The target is a JAB domain-containing protein from Alphaproteobacteria, and the sequence used here may be just one domain of it. The binder is a nanobody, whose residues are numbered sequentially along the chain, not by an antibody scheme.

Target sequence: MQPLIDLYLEGHTVERCGFIFRDGSIVEIDNVHSEPERGFRMDPKQILEHVDNPDLVGTWHTHPGGDPNLSQEDYAGFLSWPHLEHHIVGELRGTPTVESFVIDNGLVLKK

Starting nanobody: QVQLQESGGGLVQPGGSLRLSCAASGSLAGVIRLGWYRQDPGKGRELVALIGRLGTLVYAGSVKGRFTISRDNAKNTVYLEMSSLKPEDTAVYYCNALLLDDEVGPEPFWGQGTQVTVSS

Predicted complex (target, then binder):
Amino acid sequence: MQPLIDLYLEGHTVERCGFIFRDGSIVEIDNVHSEPERGFRMDPKQILEHVDNPDLVGTWHTHPGGDPNLSQEDYAGFLSWPHLEHHIVGELRGTPTVESFVIDNGLVLKK
Amino acid sequence: QVQLQESGGGLVQPGGSLRLSCAASGSLAGVIRLGWYRQDPGKGRELVALIGRLGTLVYAGSVKGRFTISRDNAKNTVYLEMSSLKPEDTAVYYCNALLLDDEVGPEPFWGQGTQVTVSS
């Protein structure tokens, strides 16, 4: 997950988000949330460019200045993509950290 | 808004087969994915199979090789063909549509469910 750590270290004040693919590459999708400092919503046009790619394996988003813990909004969003892994990048005591989640039996579980 | 209605559930013996149907009606604008989930009492809804608008298929590992999802665009219907059924497949099966909405992002829609019971 080093590419996500590197992206986080660029510094930002709004949540960033996107997809991750089987080869480890990431694609950033525009965050079009009305309050992007507090949440993310991926641009629908850009979702359509990637959603049918069989090499799509995950999502990612950032919590700038916050912990990588799962919010209720994140939980609900992850359940719509039950076949993907989901990654949150945040800070634990100032250290950039990636937490990863999977869907198992309808539940969001930390990997 | 899309409306989904499942049918084809029932009681079947282990090793048997069933075909579930899900008729979609209403506005289909923005639907990017259709699928089947199932639910045991007291648990969350578990993914069974998905079919994307361009034909990409996803199956849960527990059903690979036994279940087949397909769609008939002329009838706006998605199917789940289930074979080699096991008691563990007993559940309420739900049809699902994922809509990509400009204002709220991806939004799931559900049918009412159809019971499948596999019992010796």

The site combined a greasy helical patch (Pro44, Ile47, Leu48), flanking loop residues (Arg41, Val51, Asp52), and a stretch running from Ser80 through Trp81 and Pro82 to His83. The nanobody met it with all three CDR loops and part of its framework. Every structure and binding effect below is a model prediction, and experiments might show something different. Each variant was built on the parent, meaning the best design up to that point.

The first variant combined I32L, L100I and G105A. The binder's Leu100 had rested on the target's Pro44, Ile47 and Leu48, while its Ile32 grazed that greasy region and Gly105 brushed the target's Arg41. The predicted hold on the target was far weaker, and the starting design stayed. No reliable bound structure emerged, so none of these modest substitutions could be singled out.

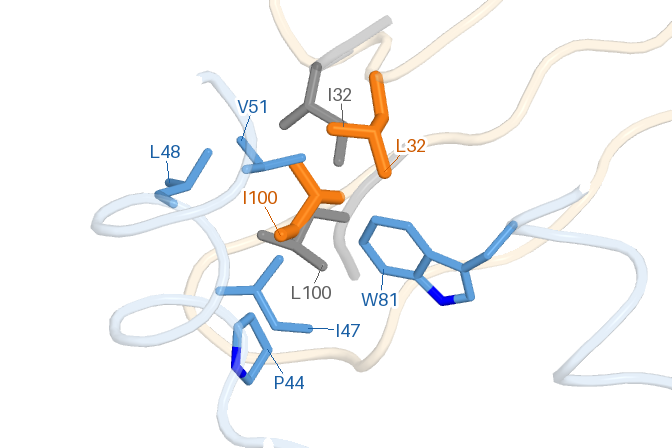
L100I and I32L near the target's Pro44, Ile47, Leu48, Val51 and Trp81, with old side chains gray, new ones orange and target residues blue. Dashes in these pictures mark polar contacts in a single prediction; the description keeps to bonds found in a majority of the models.

Next came G30N, G52F and L100V. Binder Gly30 had no stable contact, Gly52 skimmed the target's Asp52, and Leu100 lay on the helical patch. Interaction was predicted to be favoured, and this variant became the parent. The new Phe52 lay against the target's Val51 and His83, Val100 kept leucine's partners, and Asn30 still had no stable contact. Binder Ile32 settled onto the target's Ile47, Val51 and Trp81, although binder Arg53 lost its salt bridge to Asp52. An aromatic ring filling empty space is a plausible explanation, but the three substitutions were not separated.

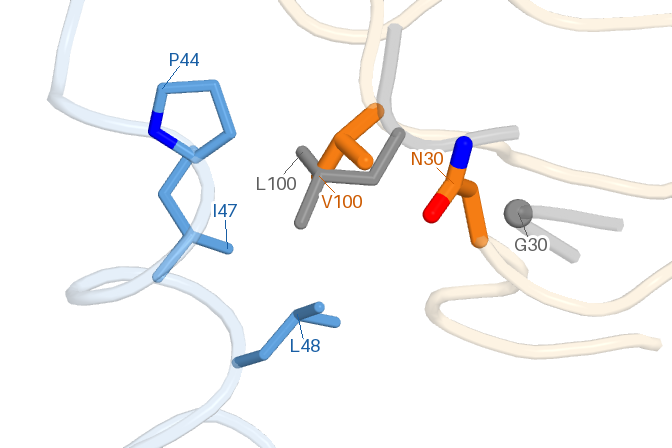
L100V and G30N beside the target's Pro44, Ile47 and Leu48.

V31L lengthened a CDR1 side chain that only brushed the target's Leu48. Carrying it, the nanobody was predicted to bind more strongly, and the substitution was kept. Leucine made no more contact than valine had, while a backbone hydrogen bond to the target's Arg41 moved from binder Asp101 to Glu103. These contacts do not explain the gain.

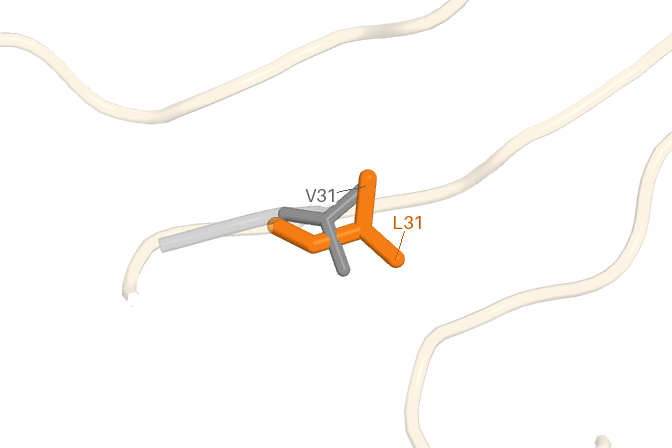
V31L, with no target residue close enough to draw.

E103D shortened that same glutamate, whose backbone now bonded to the target's Arg41. The model left the interface about as strong as before, and the parent stayed. Aspartate made only glancing contact with Arg41, suggesting that the hydrogen bond was dispensable.

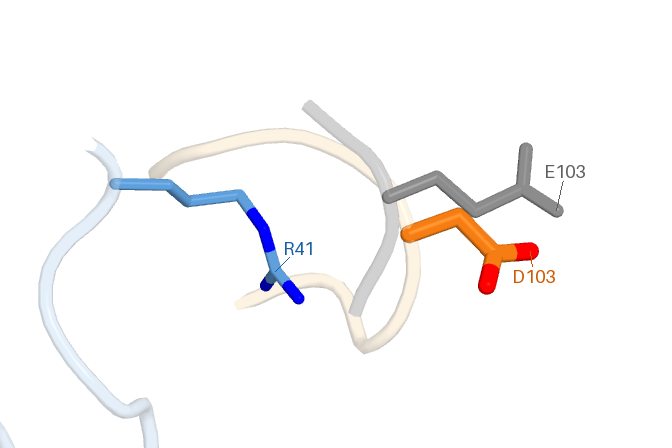
E103D next to the target's Arg41.

R53M, G55E and G105N were tried together. Binder Arg53 had lightly touched the target's Leu48, Val51 and Asp52, the Gly55 backbone had bonded to Asp52, and Gly105 had grazed Arg41. The modelled hold was far weaker, so the variant was dropped. Met53 gained a backbone bond to Asp52 and Asn105 leaned on Arg41, but Glu55 lost glycine's bond, and binder Thr56, Leu98 and Val100 each lost some packing. Putting an acid beside the target's Asp52, in place of a flexible glycine, may have contributed.

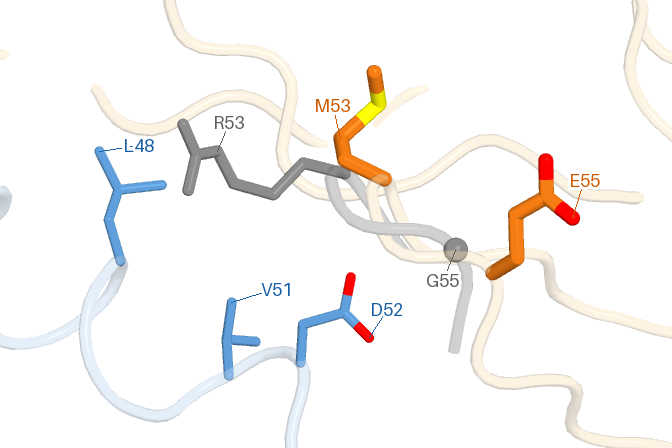
R53M and G55E near the target's Leu48, Val51 and Asp52.

E103P returned to the CDR3 residue whose backbone bonded to the target's Arg41. Interaction was predicted to be strongly disfavoured, and glutamate stayed. Proline hardly reached Arg41, but aspartate had lost the same bond at no evident cost. More likely, proline's ring restricted the shape of the loop.

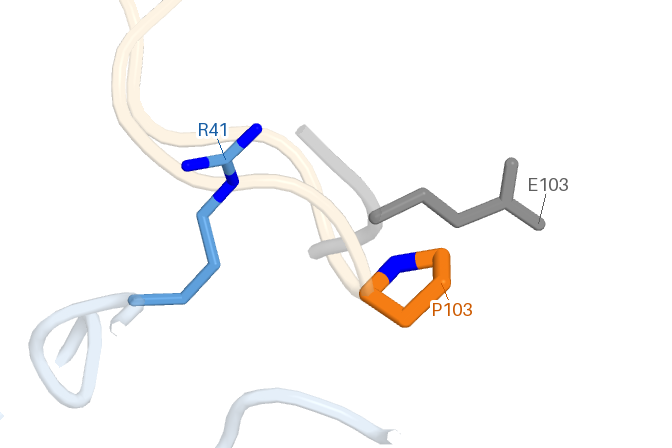
E103P beside the target's Arg41.

Another variant joined I32W, L98H and D102L. Binder Ile32 had nestled against the target's Ile47, Val51 and Trp81, Leu98 against Ser80 and Trp81, and the Asp102 backbone had bonded to Arg41. This nanobody was expected to bind far more weakly and was set aside. The model could not place it with confidence. Tryptophan may have overfilled a snug space, or histidine been too polar for the target's Trp81, but neither was tested alone.

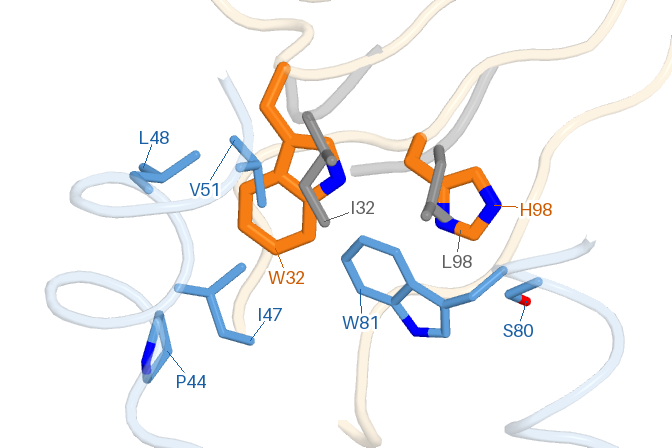
I32W and L98H laid onto the parent's pose, near the target's Ile47, Val51, Ser80 and Trp81.

L50T, R53N and P106V followed. Binder Leu50 had rested on the target's His83, Arg53 had lightly touched the area around Asp52, and Pro106 had lain on Ile47 and Trp81. The model had these greatly weakening the interface, and the parent remained. Thr50 lost contact, Asn53 only skimmed Asp52, and Val106 kept Trp81 but not Ile47. Binder Thr56 also stopped packing against Asp52. Together these losses probably outweighed new contacts made by binder Asn30 and Glu46.

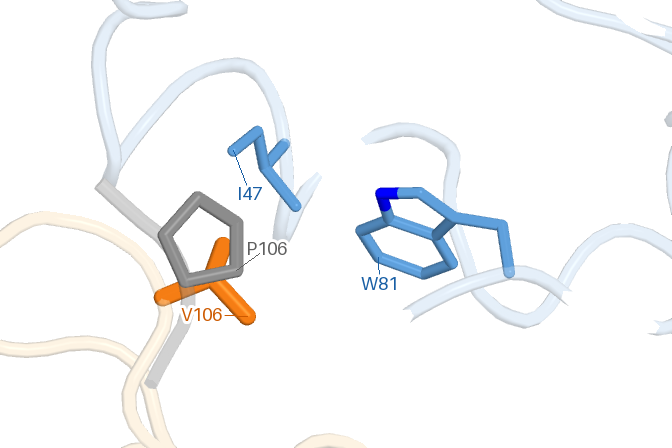
P106V against the target's Ile47 and Trp81.

R33Y replaced a CDR1 arginine that hydrogen-bonded to the backbone of the target's Ser80. The predicted hold was stronger, and this became the new parent. Tyrosine kept the bond, while binder Val100 slipped off the target's Ile47. A stiff ring may present a hydrogen-bonding group more economically than a long, flexible, charged chain, though no added contact accounted for the gain.

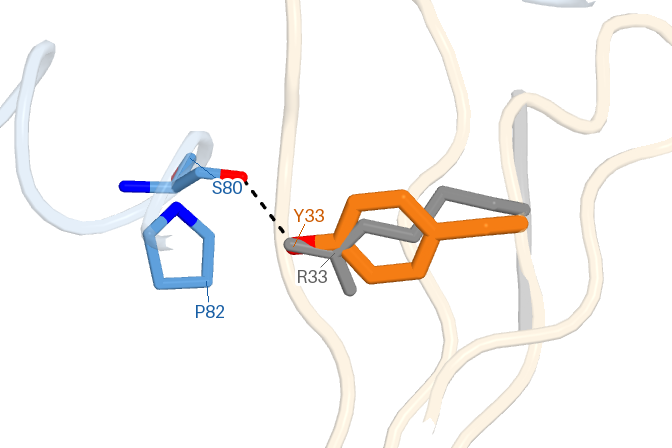
R33Y beside the target's Ser80 and Pro82.

L54I altered a CDR2 leucine that both packed against the target's Asp52 and bonded to it through the backbone. Interaction was computed to be strongly disfavoured, so leucine stayed. Isoleucine kept the packing, but backbone bonds to Asp52 vanished at binder positions 54, 55 and 56, and Phe52 left the target's Val51. Branching right next to the backbone probably distorted this turn.

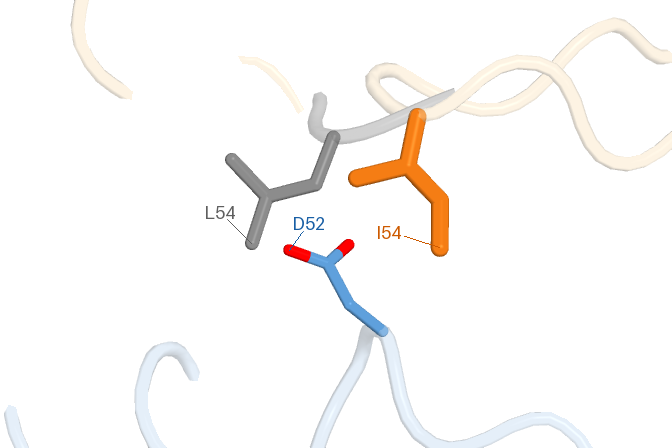
L54I at the target's Asp52.

L54V put a smaller residue at the same contact with the target's Asp52. The nanobody was predicted to bind far more weakly, and the variant was discarded. Valine still packed there, but the backbone bonds from positions 54 and 55 went, as did some packing by binder Ile32 and Phe52. A restored salt bridge from binder Arg53 did not compensate. Valine branches where isoleucine does, which supports the same explanation.

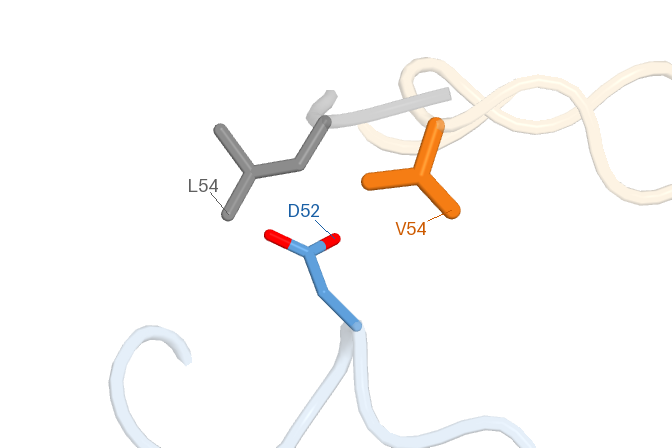
L54V at the target's Asp52.

L98I changed the CDR3 leucine lying against the target's Ser80. The model had it weakening the interface, and it was not kept. Isoleucine scarcely reached Ser80, although binder Tyr33 gained packing on the target's Pro82 and Arg53 on Leu48. Leucine's shape, with its bulk farther from the backbone, seemed to span this gap better.

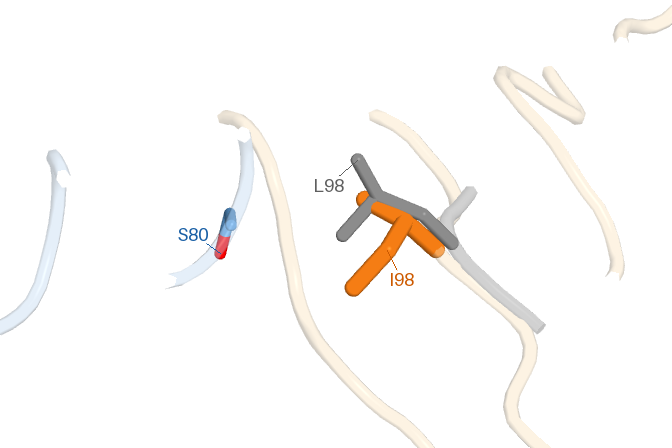
L98I near the target's Ser80.

P108H replaced a binder proline that only grazed the target's Ser80. The computed hold was far weaker, and proline stayed. Histidine both packed against Ser80 and hydrogen-bonded to it, yet over in CDR2, Thr56 lost its backbone bond and packing with the target's Asp52. The larger side chain may have shifted the whole nanobody, trading a local gain for a distant loss.

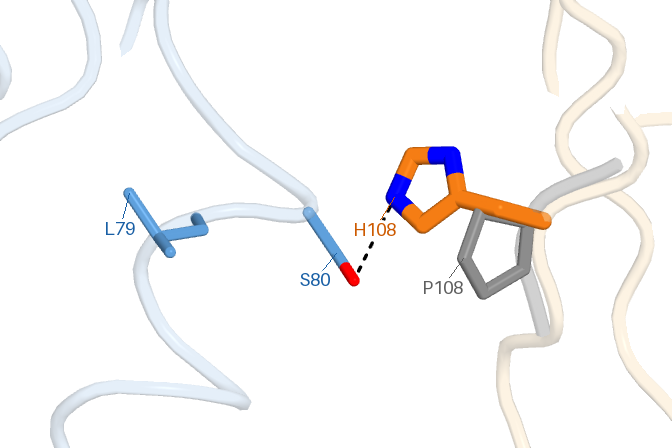
P108H beside the target's Leu79 and Ser80.

Y33F, G55D and P106D came as a set. Binder Tyr33 had bonded to the target's Ser80 backbone, Gly55 had bonded to Asp52, and Pro106 had covered Ile47 and Trp81. Interaction was predicted to be strongly disfavoured, leaving the parent in place. No dependable pose was found. Each substitution was a plausible culprit: one removed a hydroxyl, one put acid next to acid, and one put charge on a greasy surface.

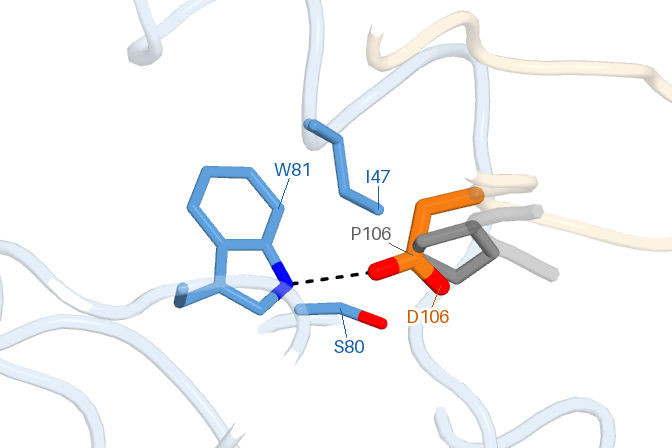
P106D near the target's Ile47, Ser80 and Trp81.

L54G removed the leucine side chain that packed against the target's Asp52. The nanobody was expected to bind more weakly, though the drop was smaller than with isoleucine or valine, and the parent stayed. Glycine kept its own backbone bond but lost the packing, and binder Gly55 and Thr56 lost hydrogen bonds to Asp52. Leucine apparently helped brace the turn without crowding its backbone.

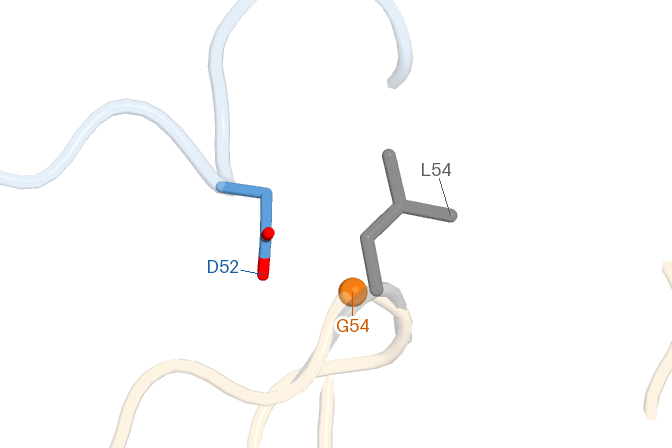
L54G at the target's Asp52.

D101Y swapped a CDR3 aspartate that just brushed the target's Pro44. The model left the interface essentially intact, and the parent was retained. Tyrosine made equally little contact, so this position probably lay too far out for its chemistry to matter much.

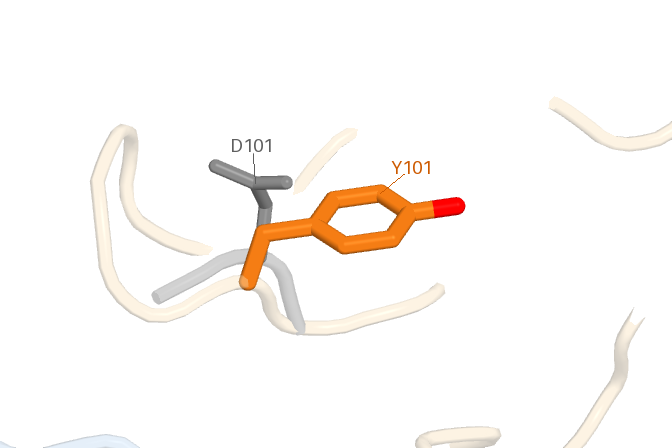
D101Y, with no target residue close enough to draw.

L54D, G55E and D102T were then combined. Binder Leu54 and Gly55 had both bonded to the target's Asp52, with Leu54 also packing on it, while Asp102 by now only skimmed Arg41 and Pro44. The predicted hold was far weaker, and the variant was dropped. The model found no convincing way to dock it. Repulsion between two new acids and the target's Asp52 is a reasonable guess, though it was not isolated.

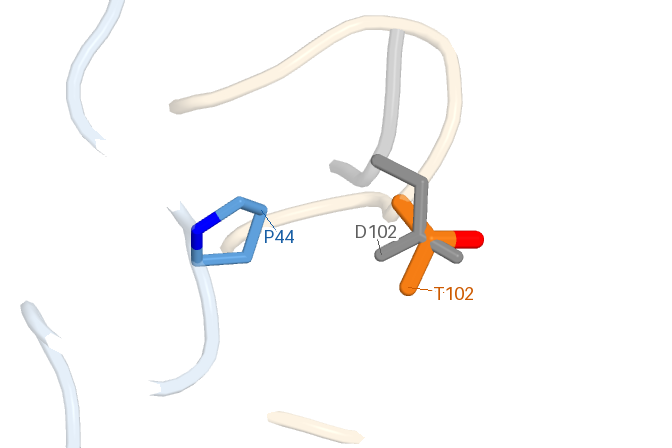
D102T laid onto the parent's pose, near the target's Pro44.

G105D added an acid where the binder's glycine had lightly touched the target's Arg41. Interaction was predicted to be about unaffected, so glycine stayed. Aspartate packed against Arg41 without forming a salt bridge, and binder Val100 regained the target's Ile47, while Glu103 lost its backbone bond. This edge of the site seemed able to trade contacts with little net effect.

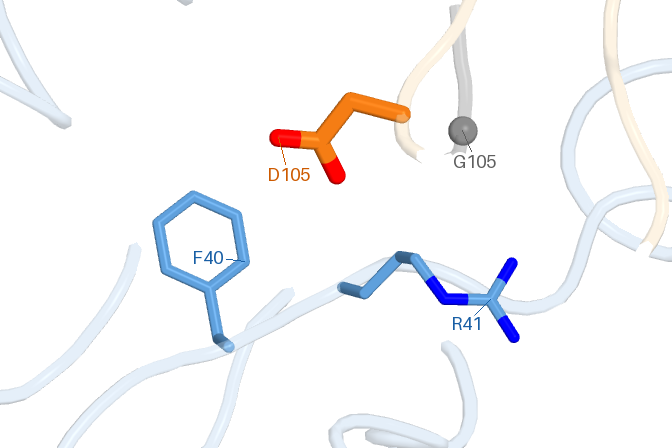
G105D beside the target's Phe40 and Arg41.

L50R replaced a binder leucine that now only grazed the target's Pro82 and His83. Carrying it, the nanobody was predicted to bind far more weakly, and leucine stayed. No trustworthy complex emerged. Even a lightly used position may have had no room for a long, charged side chain.

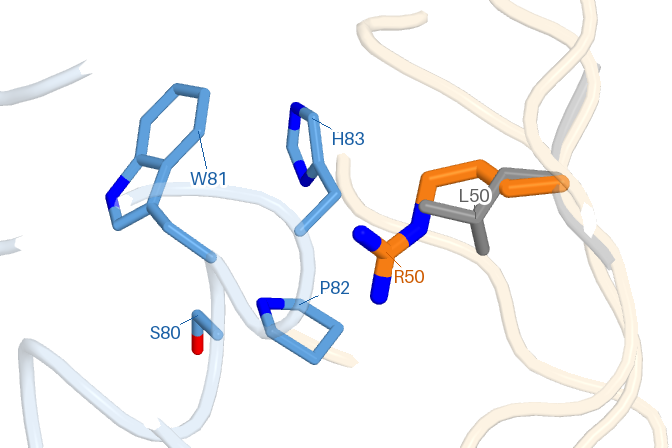
L50R laid onto the parent's pose, near the target's Ser80, Trp81, Pro82 and His83.

The best design overall was therefore the R33Y variant, which also carried G30N, V31L, G52F and L100V. It was predicted to bind far better than the start, with a confidently modelled interface.

Final nanobody: QVQLQESGGGLVQPGGSLRLSCAASGSLANLIYLGWYRQDPGKGRELVALIFRLGTLVYAGSVKGRFTISRDNAKNTVYLEMSSLKPEDTAVYYCNALLVDDEVGPEPFWGQGTQVTVSS

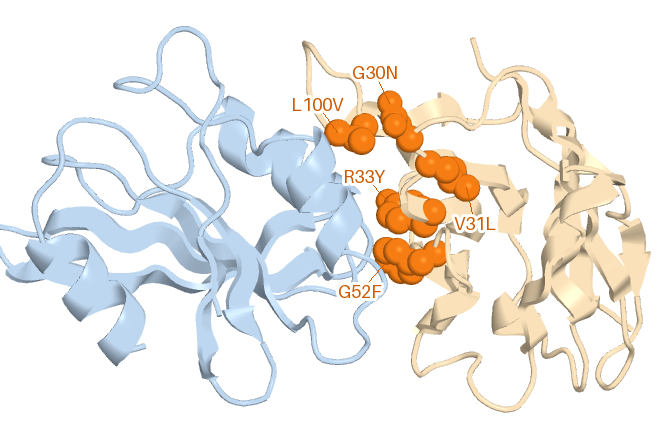
The final complex, with the target pale blue, the binder pale orange and side chains that differ from the start as orange spheres.

For this target, the predictions favour close-fitting nonpolar side chains across the middle of the site. Binder Ile32, Val100 and Pro106 shared the surface formed by the target's Pro44, Ile47, Leu48, Val51 and Trp81. Binder Phe52 bridged the target's Val51 and His83, Val58 also covered His83, and framework Tyr37 and Leu47 lay on Pro82. Most of these were never changed alone, so their individual worth is uncertain. At the target's Ser80, single substitutions favoured a hydrogen-bonding tyrosine at binder position 33, leucine at 98 and proline at 108.

The target's Asp52 appears best held by a CDR2 turn, positions 53 to 56, offering backbone hydrogen bonds, with leucine at 54 and probably glycine at 55 and threonine at 56. The predictions argue against isoleucine, valine or glycine at 54, arginine at 50, proline at 103 and, less certainly, acids in that turn. Binder positions 101, 103 and 105, facing the Arg41 edge, tolerated some changes without gaining from them. Above all, the models favour keeping the hold on Asp52 and the nonpolar core intact over adding a contact that disturbs them.